# Reshaping a nanobody against an archaeal cyclophilin-like protein

Our target was the cyclophilin TM1367-like domain-containing protein from a Thermoprotei archaeon.

Target sequence: MLLSEKLKVIEVYKGAPEAIRKIIFSNPKYRVEIEIPEEIFDRIGGEEKIAPGHELLFQISSEKIDPKDWDLYAWGLPYIIKEKEEGKKILISMGGLQCIITSSEKIDLKLMEKIYLMIKVL

Starting nanobody, numbered sequentially along the chain: QVQLVESGGGLVQAGDSLRLACAASGITLRLYDMGWFRQAPGKEREYIARINAFGSTTYYADSVKGRYTISRDNAKNTAYLQMNSLKPEDTANYYCAAEPVFLIKGDTVNDEYWGQGTQVTVSS

Every structure and outcome here was computationally predicted, and none was confirmed by experiment.

## Variant 1

We began in the binder's CDR3 loop: proline 100 to serine, phenylalanine 102 to isoleucine, leucine 103 to phenylalanine and isoleucine 104 to tyrosine. Pro100 and Leu103 had touched target Trp75, and Ile104 the target helix bearing Ile40, Arg43 and Ile44. Phe102 had occupied a hydrophobic pocket of target Pro37, Ile40, Leu72, Ala74, Met94 and Leu97.

With these changes installed, the binder was predicted to be inferior, so the starting design remained the template, our best so far. No reliable pose emerged to explain why.

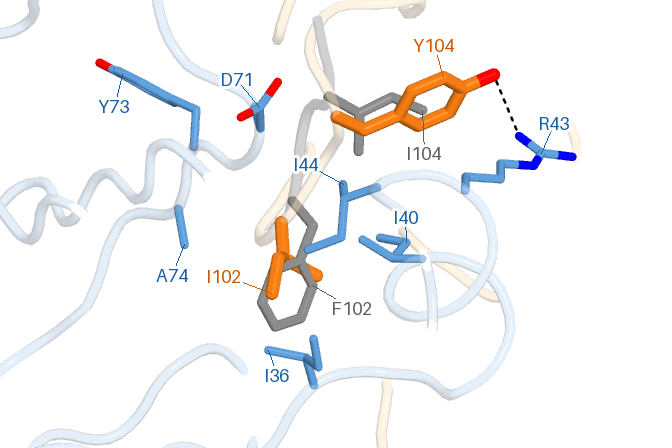
Phenylalanine 102 to isoleucine and isoleucine 104 to tyrosine near target Ile40, Arg43 and Ala74, with old side chains gray, new ones orange and target residues blue. Here and below, any dashes link polar atoms that lie close in one sampled model; the text counts only contacts that most of the models share.

## Variant 2

Next came aspartate 111 to glycine, in CDR3. The aspartate had formed a salt bridge with target Lys64.

The computed verdict was affinity-neutral, and we kept the template. Gly111 made no lasting contact, which suggested that this bridge contributed little overall.

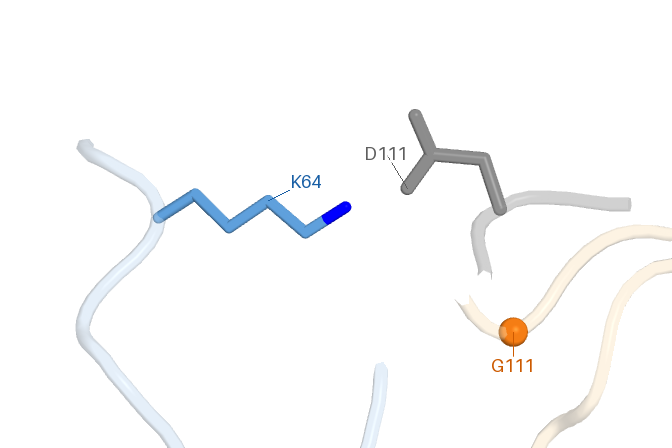
Aspartate 111 to glycine, beside target Lys64.

## Variant 3

Here we had aspartate 33 to serine, phenylalanine 54 to leucine, aspartate 107 to glutamine and valine 109 to isoleucine. Asp33 in CDR1 had grazed target Gly95, while Phe54 in CDR2 had covered target Pro37 and Gly95 through Leu97. In CDR3, Asp107 had paired with target Arg43, and Val109 had touched target Pro67.

Applied to the template, these changes yielded a far looser predicted binder. Its placement was uncertain, so lost aromatic packing and a lost salt bridge were only possible causes.

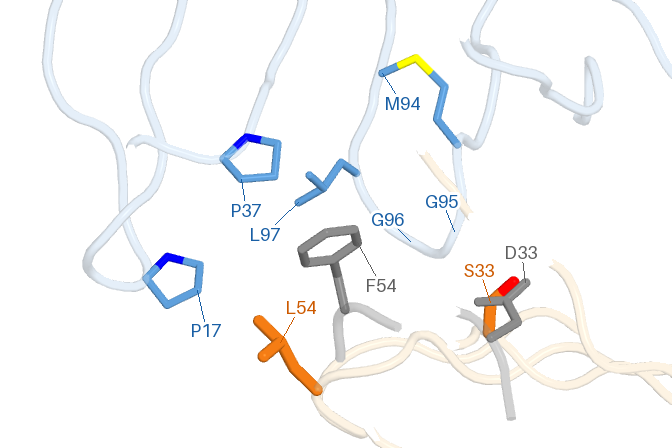
Phenylalanine 54 to leucine and aspartate 33 to serine, near target Pro37, Gly95 and Leu97.

## Variant 4

Isoleucine 104 to valine trimmed one carbon from the CDR3 side chain lying against target Ile40, Arg43 and Ile44.

Now, when it came to this change, predicted binding got better, and we had a new template. Val104 kept the same partners, while binder Asp111 gained packing on target Lys64. Perhaps the smaller branch fitted the helix more comfortably.

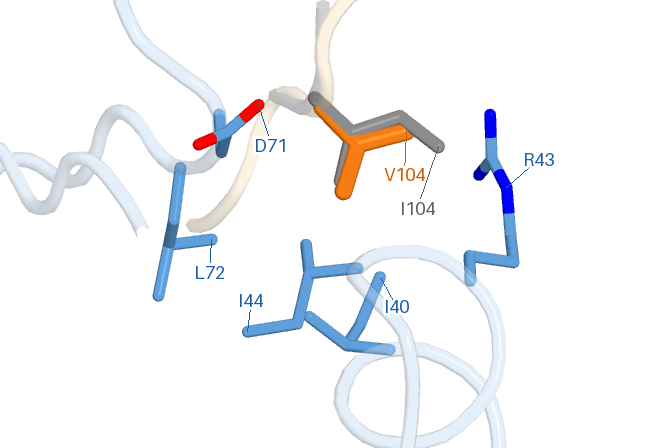
Isoleucine 104 to valine, against target Ile40, Arg43 and Ile44.

## Variant 5

Next door was lysine 105 to arginine. The lysine had shared a backbone hydrogen bond with target Asp71.

Arginine here: no change in predicted binding, so the template stood. Yet Arg105 added a salt bridge and packing with target Asp71, plus hydrogen bonds to the backbone of target Lys68 and Asp69. The cost of shedding water may have offset those gains.

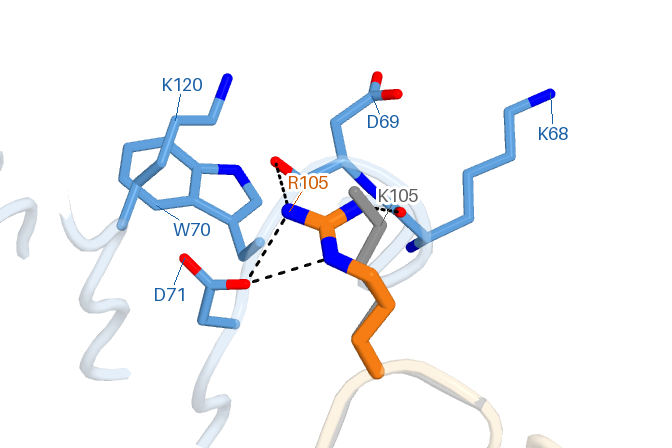
Lysine 105 to arginine, near target Lys68, Asp69 and Asp71.

## Variant 6

Over in CDR2, asparagine 52 to aspartate put a charge on a residue that had rested against target Gly95.

According to the prediction, this variant bound no differently from the template, which we retained. Asp52 kept that contact, plausibly because the two side chains are so similar in shape.

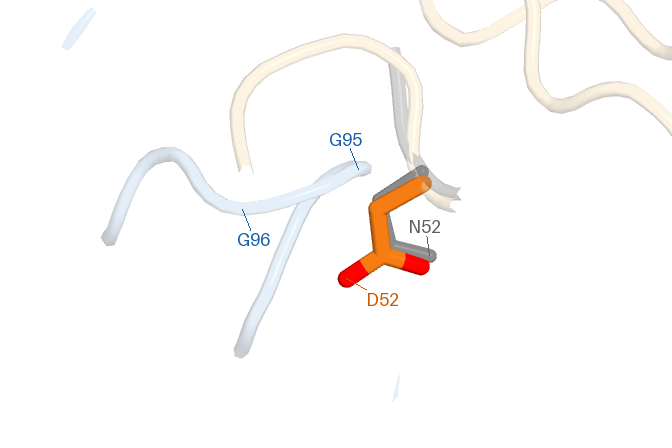
Asparagine 52 to aspartate, beside target Gly95 and Gly96.

## Variant 7

Asparagine 52 to aspartate returned with aspartate 33 to serine, phenylalanine 102 to leucine and aspartate 111 to arginine. Asp33 and Asn52 had sat by target Gly95, Phe102 in the pocket, and Asp111 against target Lys64.

With this set installed, the binder was predicted to be far inferior. Leu102 no longer packed on target Ile40 or Met94, and Arg111 found no stable partner. An underfilled pocket seemed likely, though the accompanying changes could have contributed.

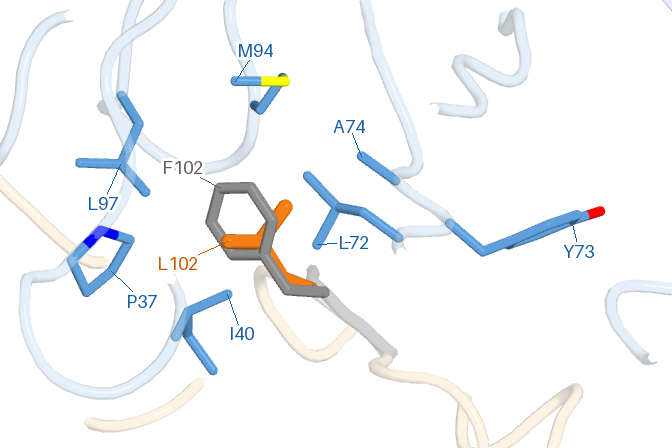
Phenylalanine 102 to leucine, among target Ile40, Leu72, Met94 and Leu97.

## Variant 8

This variant combined leucine 31 to phenylalanine, proline 100 to leucine and lysine 105 to arginine. Leu31 in CDR1 had lain against target Pro37, Glu39 and Ile40. Pro100 had only brushed target Trp75, and Lys105 had bonded to target Asp71 through its backbone.

The computed verdict was affinity-enhancing, and this became the template. Phe31 kept the same neighbors, Leu100 packed against target Trp75, and Arg105 engaged target Lys68 through Asp71. Since arginine alone had been neutral, the gain probably involved one or both larger hydrophobic residues.

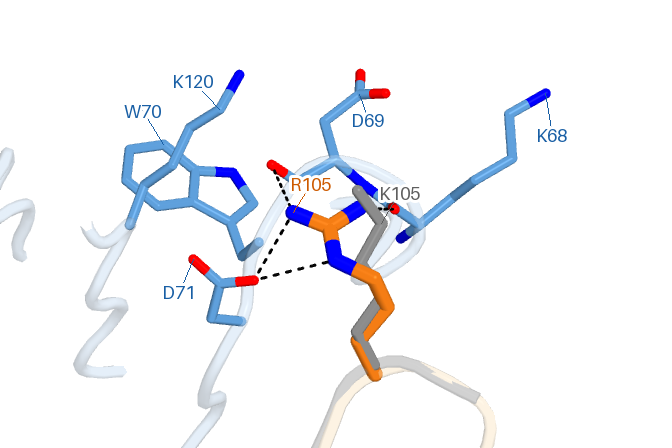
Lysine 105 to arginine, alongside target Lys68, Asp69, Trp70 and Asp71.

## Variant 9

Then came arginine 30 to valine and phenylalanine 31 to isoleucine in CDR1, with alanine 53 to proline in CDR2. Arg30 had formed a salt bridge with target Glu39, Phe31 had covered target Pro37, Glu39 and Ile40, and Ala53 had shared a backbone hydrogen bond with target Gly95.

Applied together, they yielded a much looser binder in the prediction. The salt bridge vanished, Ile31 retained only target Ile40, and both Pro53 and neighboring Phe54 lacked their bonds to target Gly95. Proline, rigid and without an amide hydrogen, may have disrupted that pairing, compounding the CDR1 losses.

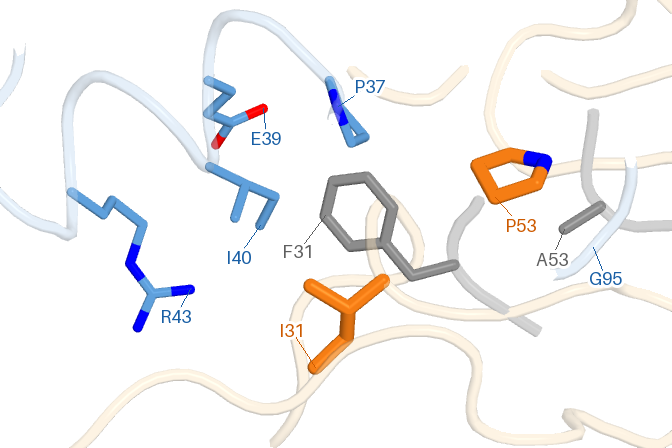
Phenylalanine 31 to isoleucine and alanine 53 to proline, near target Pro37, Glu39, Ile40 and Gly95.

## Variant 10

Back in CDR3, we had phenylalanine 102 to arginine, leucine 103 to phenylalanine, arginine 105 to leucine and aspartate 107 to serine. Phe102 had filled the pocket, and Leu103 had met target Pro67, Tyr73 and Trp75. Arg105 and Asp107 had paired with target Asp71 and Arg43, respectively.

When it came to this combination, predicted binding got far worse. There was no dependable pose to inspect, but burying a charge in a hydrophobic pocket would probably be costly, as might losing the salt bridges.

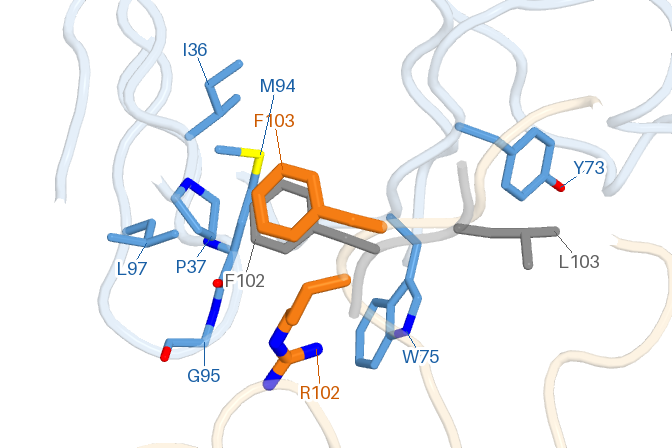
Phenylalanine 102 to arginine and leucine 103 to phenylalanine, near target Pro37, Tyr73, Trp75 and Met94.

## Variant 11

Asparagine 52 to alanine and glycine 55 to serine in CDR2 accompanied leucine 103 to histidine and aspartate 111 to leucine. Asn52 had touched target Gly95 and Gly96, while Gly55 had no consistent partner. Leu103 had leaned on target Pro67 and Trp75, and Asp111 had met target Lys64 and Trp75.

These changes together: a better predicted binder, and our new template. His103 kept its backbone bond to target Tyr73, and both it and Leu111 now packed against that residue. Binder Asp33 and Glu99 settled against target Trp75, and Glu99 gained a salt bridge with target Lys114. Ala52 and Ser55 stayed near target Gly95. Better coverage of the target's aromatic residues may have helped, but no single change could take the credit.

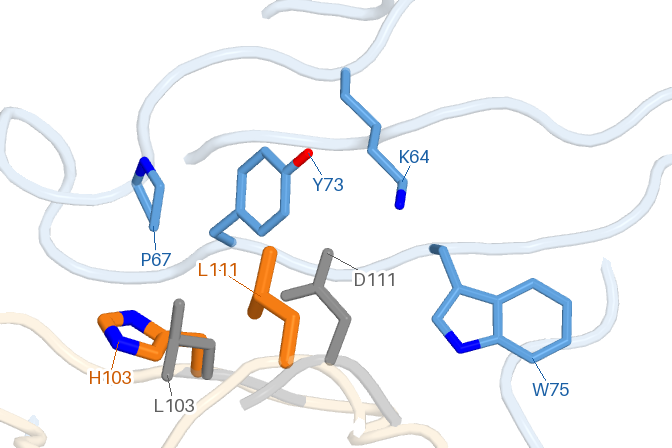
Leucine 103 to histidine and aspartate 111 to leucine, around target Lys64, Pro67, Tyr73 and Trp75.

## Variant 12

Here the changes were aspartate 33 to glutamate, threonine 57 to aspartate and valine 109 to glutamate. Asp33 had touched target Trp75, whereas Thr57 in CDR2 and Val109 in CDR3 had lacked persistent contacts.

According to the prediction, this variant bound about as well as the template, which stayed. Glu33 still met target Trp75, and the other new acids remained unengaged, probably explaining the tolerance.

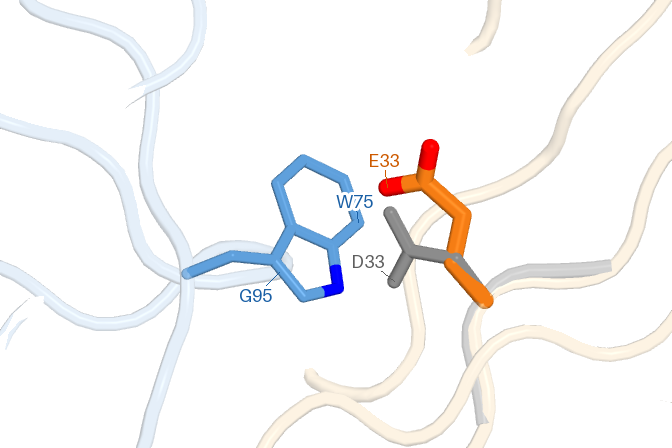
Aspartate 33 to glutamate, near target Trp75 and Gly95.

## Variant 13

Threonine 57 to aspartate and valine 109 to glutamate reappeared, now with arginine 105 to proline. Of the old residues, only Arg105 had held the target, along Lys68 through Asp71.

With these installed, the modelled binder proved inferior. Pro105 still touched target Asp71, but the salt bridge and hydrogen bonds were gone. Because the acids had just been tolerated, suspicion fell on proline, which lacked the backbone bond that both lysine and arginine had made.

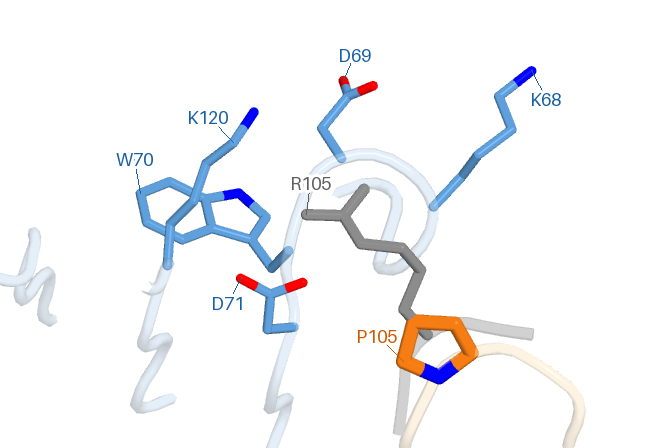
Arginine 105 to proline, beside target Lys68, Asp69, Trp70 and Asp71.

## Variant 14

Phenylalanine 54 to tyrosine and phenylalanine 102 to tyrosine came with leucine 111 to alanine. Phe54 had covered target Pro37, Gly95 and Leu97, Phe102 had occupied the pocket, and Leu111 had touched target Tyr73.

The computed verdict was affinity-reducing. Both rings kept their contacts, and Tyr102 even added a hydrogen bond to the backbone of target Glu35, but Ala111 lost its partner. Burying hydroxyl groups or uncovering target Tyr73 may have outweighed the new bond.

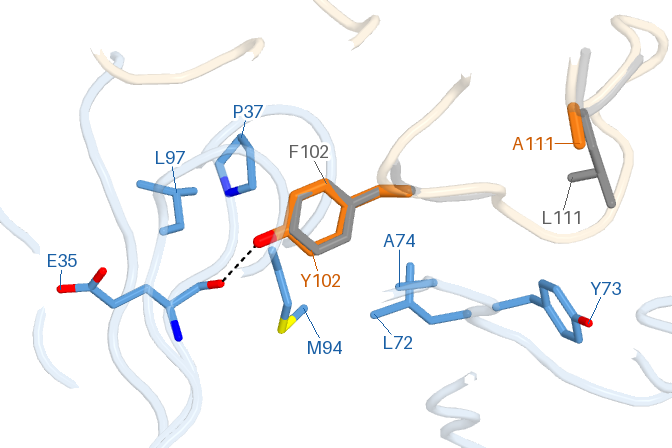
Phenylalanine 102 to tyrosine and leucine 111 to alanine, near target Glu35, Leu72, Tyr73 and Met94.

## Variant 15

This variant carried arginine 30 to asparagine, serine 55 to tyrosine, phenylalanine 102 to valine and valine 104 to asparagine. Arg30 had paired with target Glu39, and Ser55 had skimmed target Gly95 and Gly96. Phe102 had sat in the pocket, and Val104 against the helix.

Applied to the template, these changes yielded a far looser predicted binder. No trustworthy pose emerged, so the loss of hydrophobic packing was only a plausible explanation.

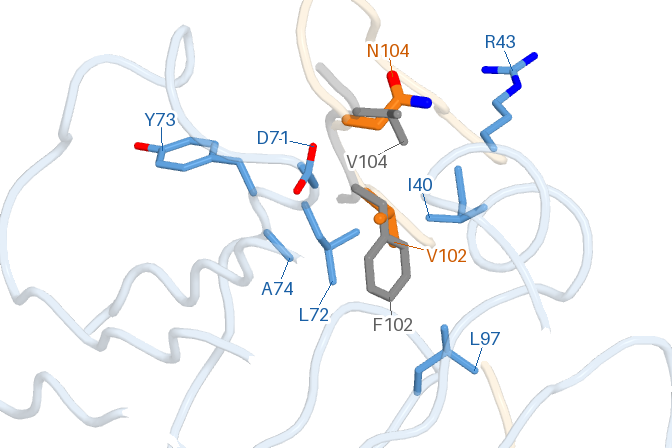
Phenylalanine 102 to valine and valine 104 to asparagine, near target Ile40, Arg43, Leu72 and Leu97.

## What the predictions favored

The best design was variant 11, which also carried the changes from variants 4 and 8. It was predicted to bind far better than the starting nanobody, with a confidently modelled interface.

Final sequence: QVQLVESGGGLVQAGDSLRLACAASGITLRFYDMGWFRQAPGKEREYIARIAAFSSTTYYADSVKGRYTISRDNAKNTAYLQMNSLKPEDTANYYCAAELVFHVRGDTVNLEYWGQGTQVTVSS

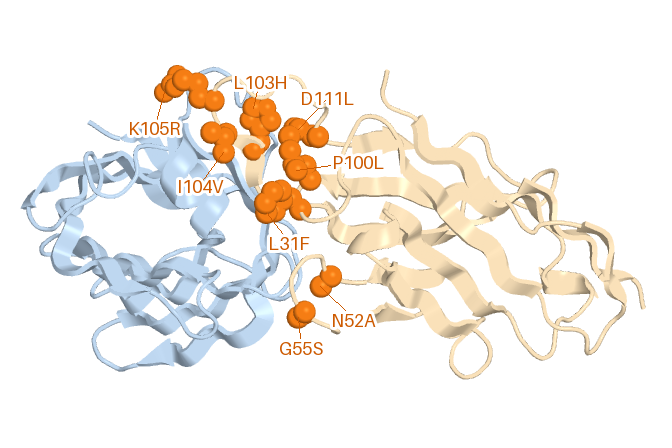
The final complex, with the target pale blue, the binder pale orange and side chains differing from the start as orange spheres.

So what did this target want? The predictions favored a CDR3 whose backbone at positions 101, 103 and 105 paired with target Trp75, Tyr73 and Asp71, with Phe102 in the hydrophobic pocket and a compact Val104 against the helix. Lysine and arginine served about equally at 105. Phe31 with Leu100, and His103 with Leu111, were favored as parts of larger combinations. The best design also kept Ala53 and Phe54 bonded to target Gly95, and Arg30, Glu99 and Asp107 paired with target Glu39, Lys114 and Arg43, respectively.

The predictions argued against proline at binder positions 53 and 105, and against replacing Phe102: every variant with a smaller, more polar or charged residue there fared worse, although each carried other changes too. Extra polar contacts alone did not ensure better predicted binding.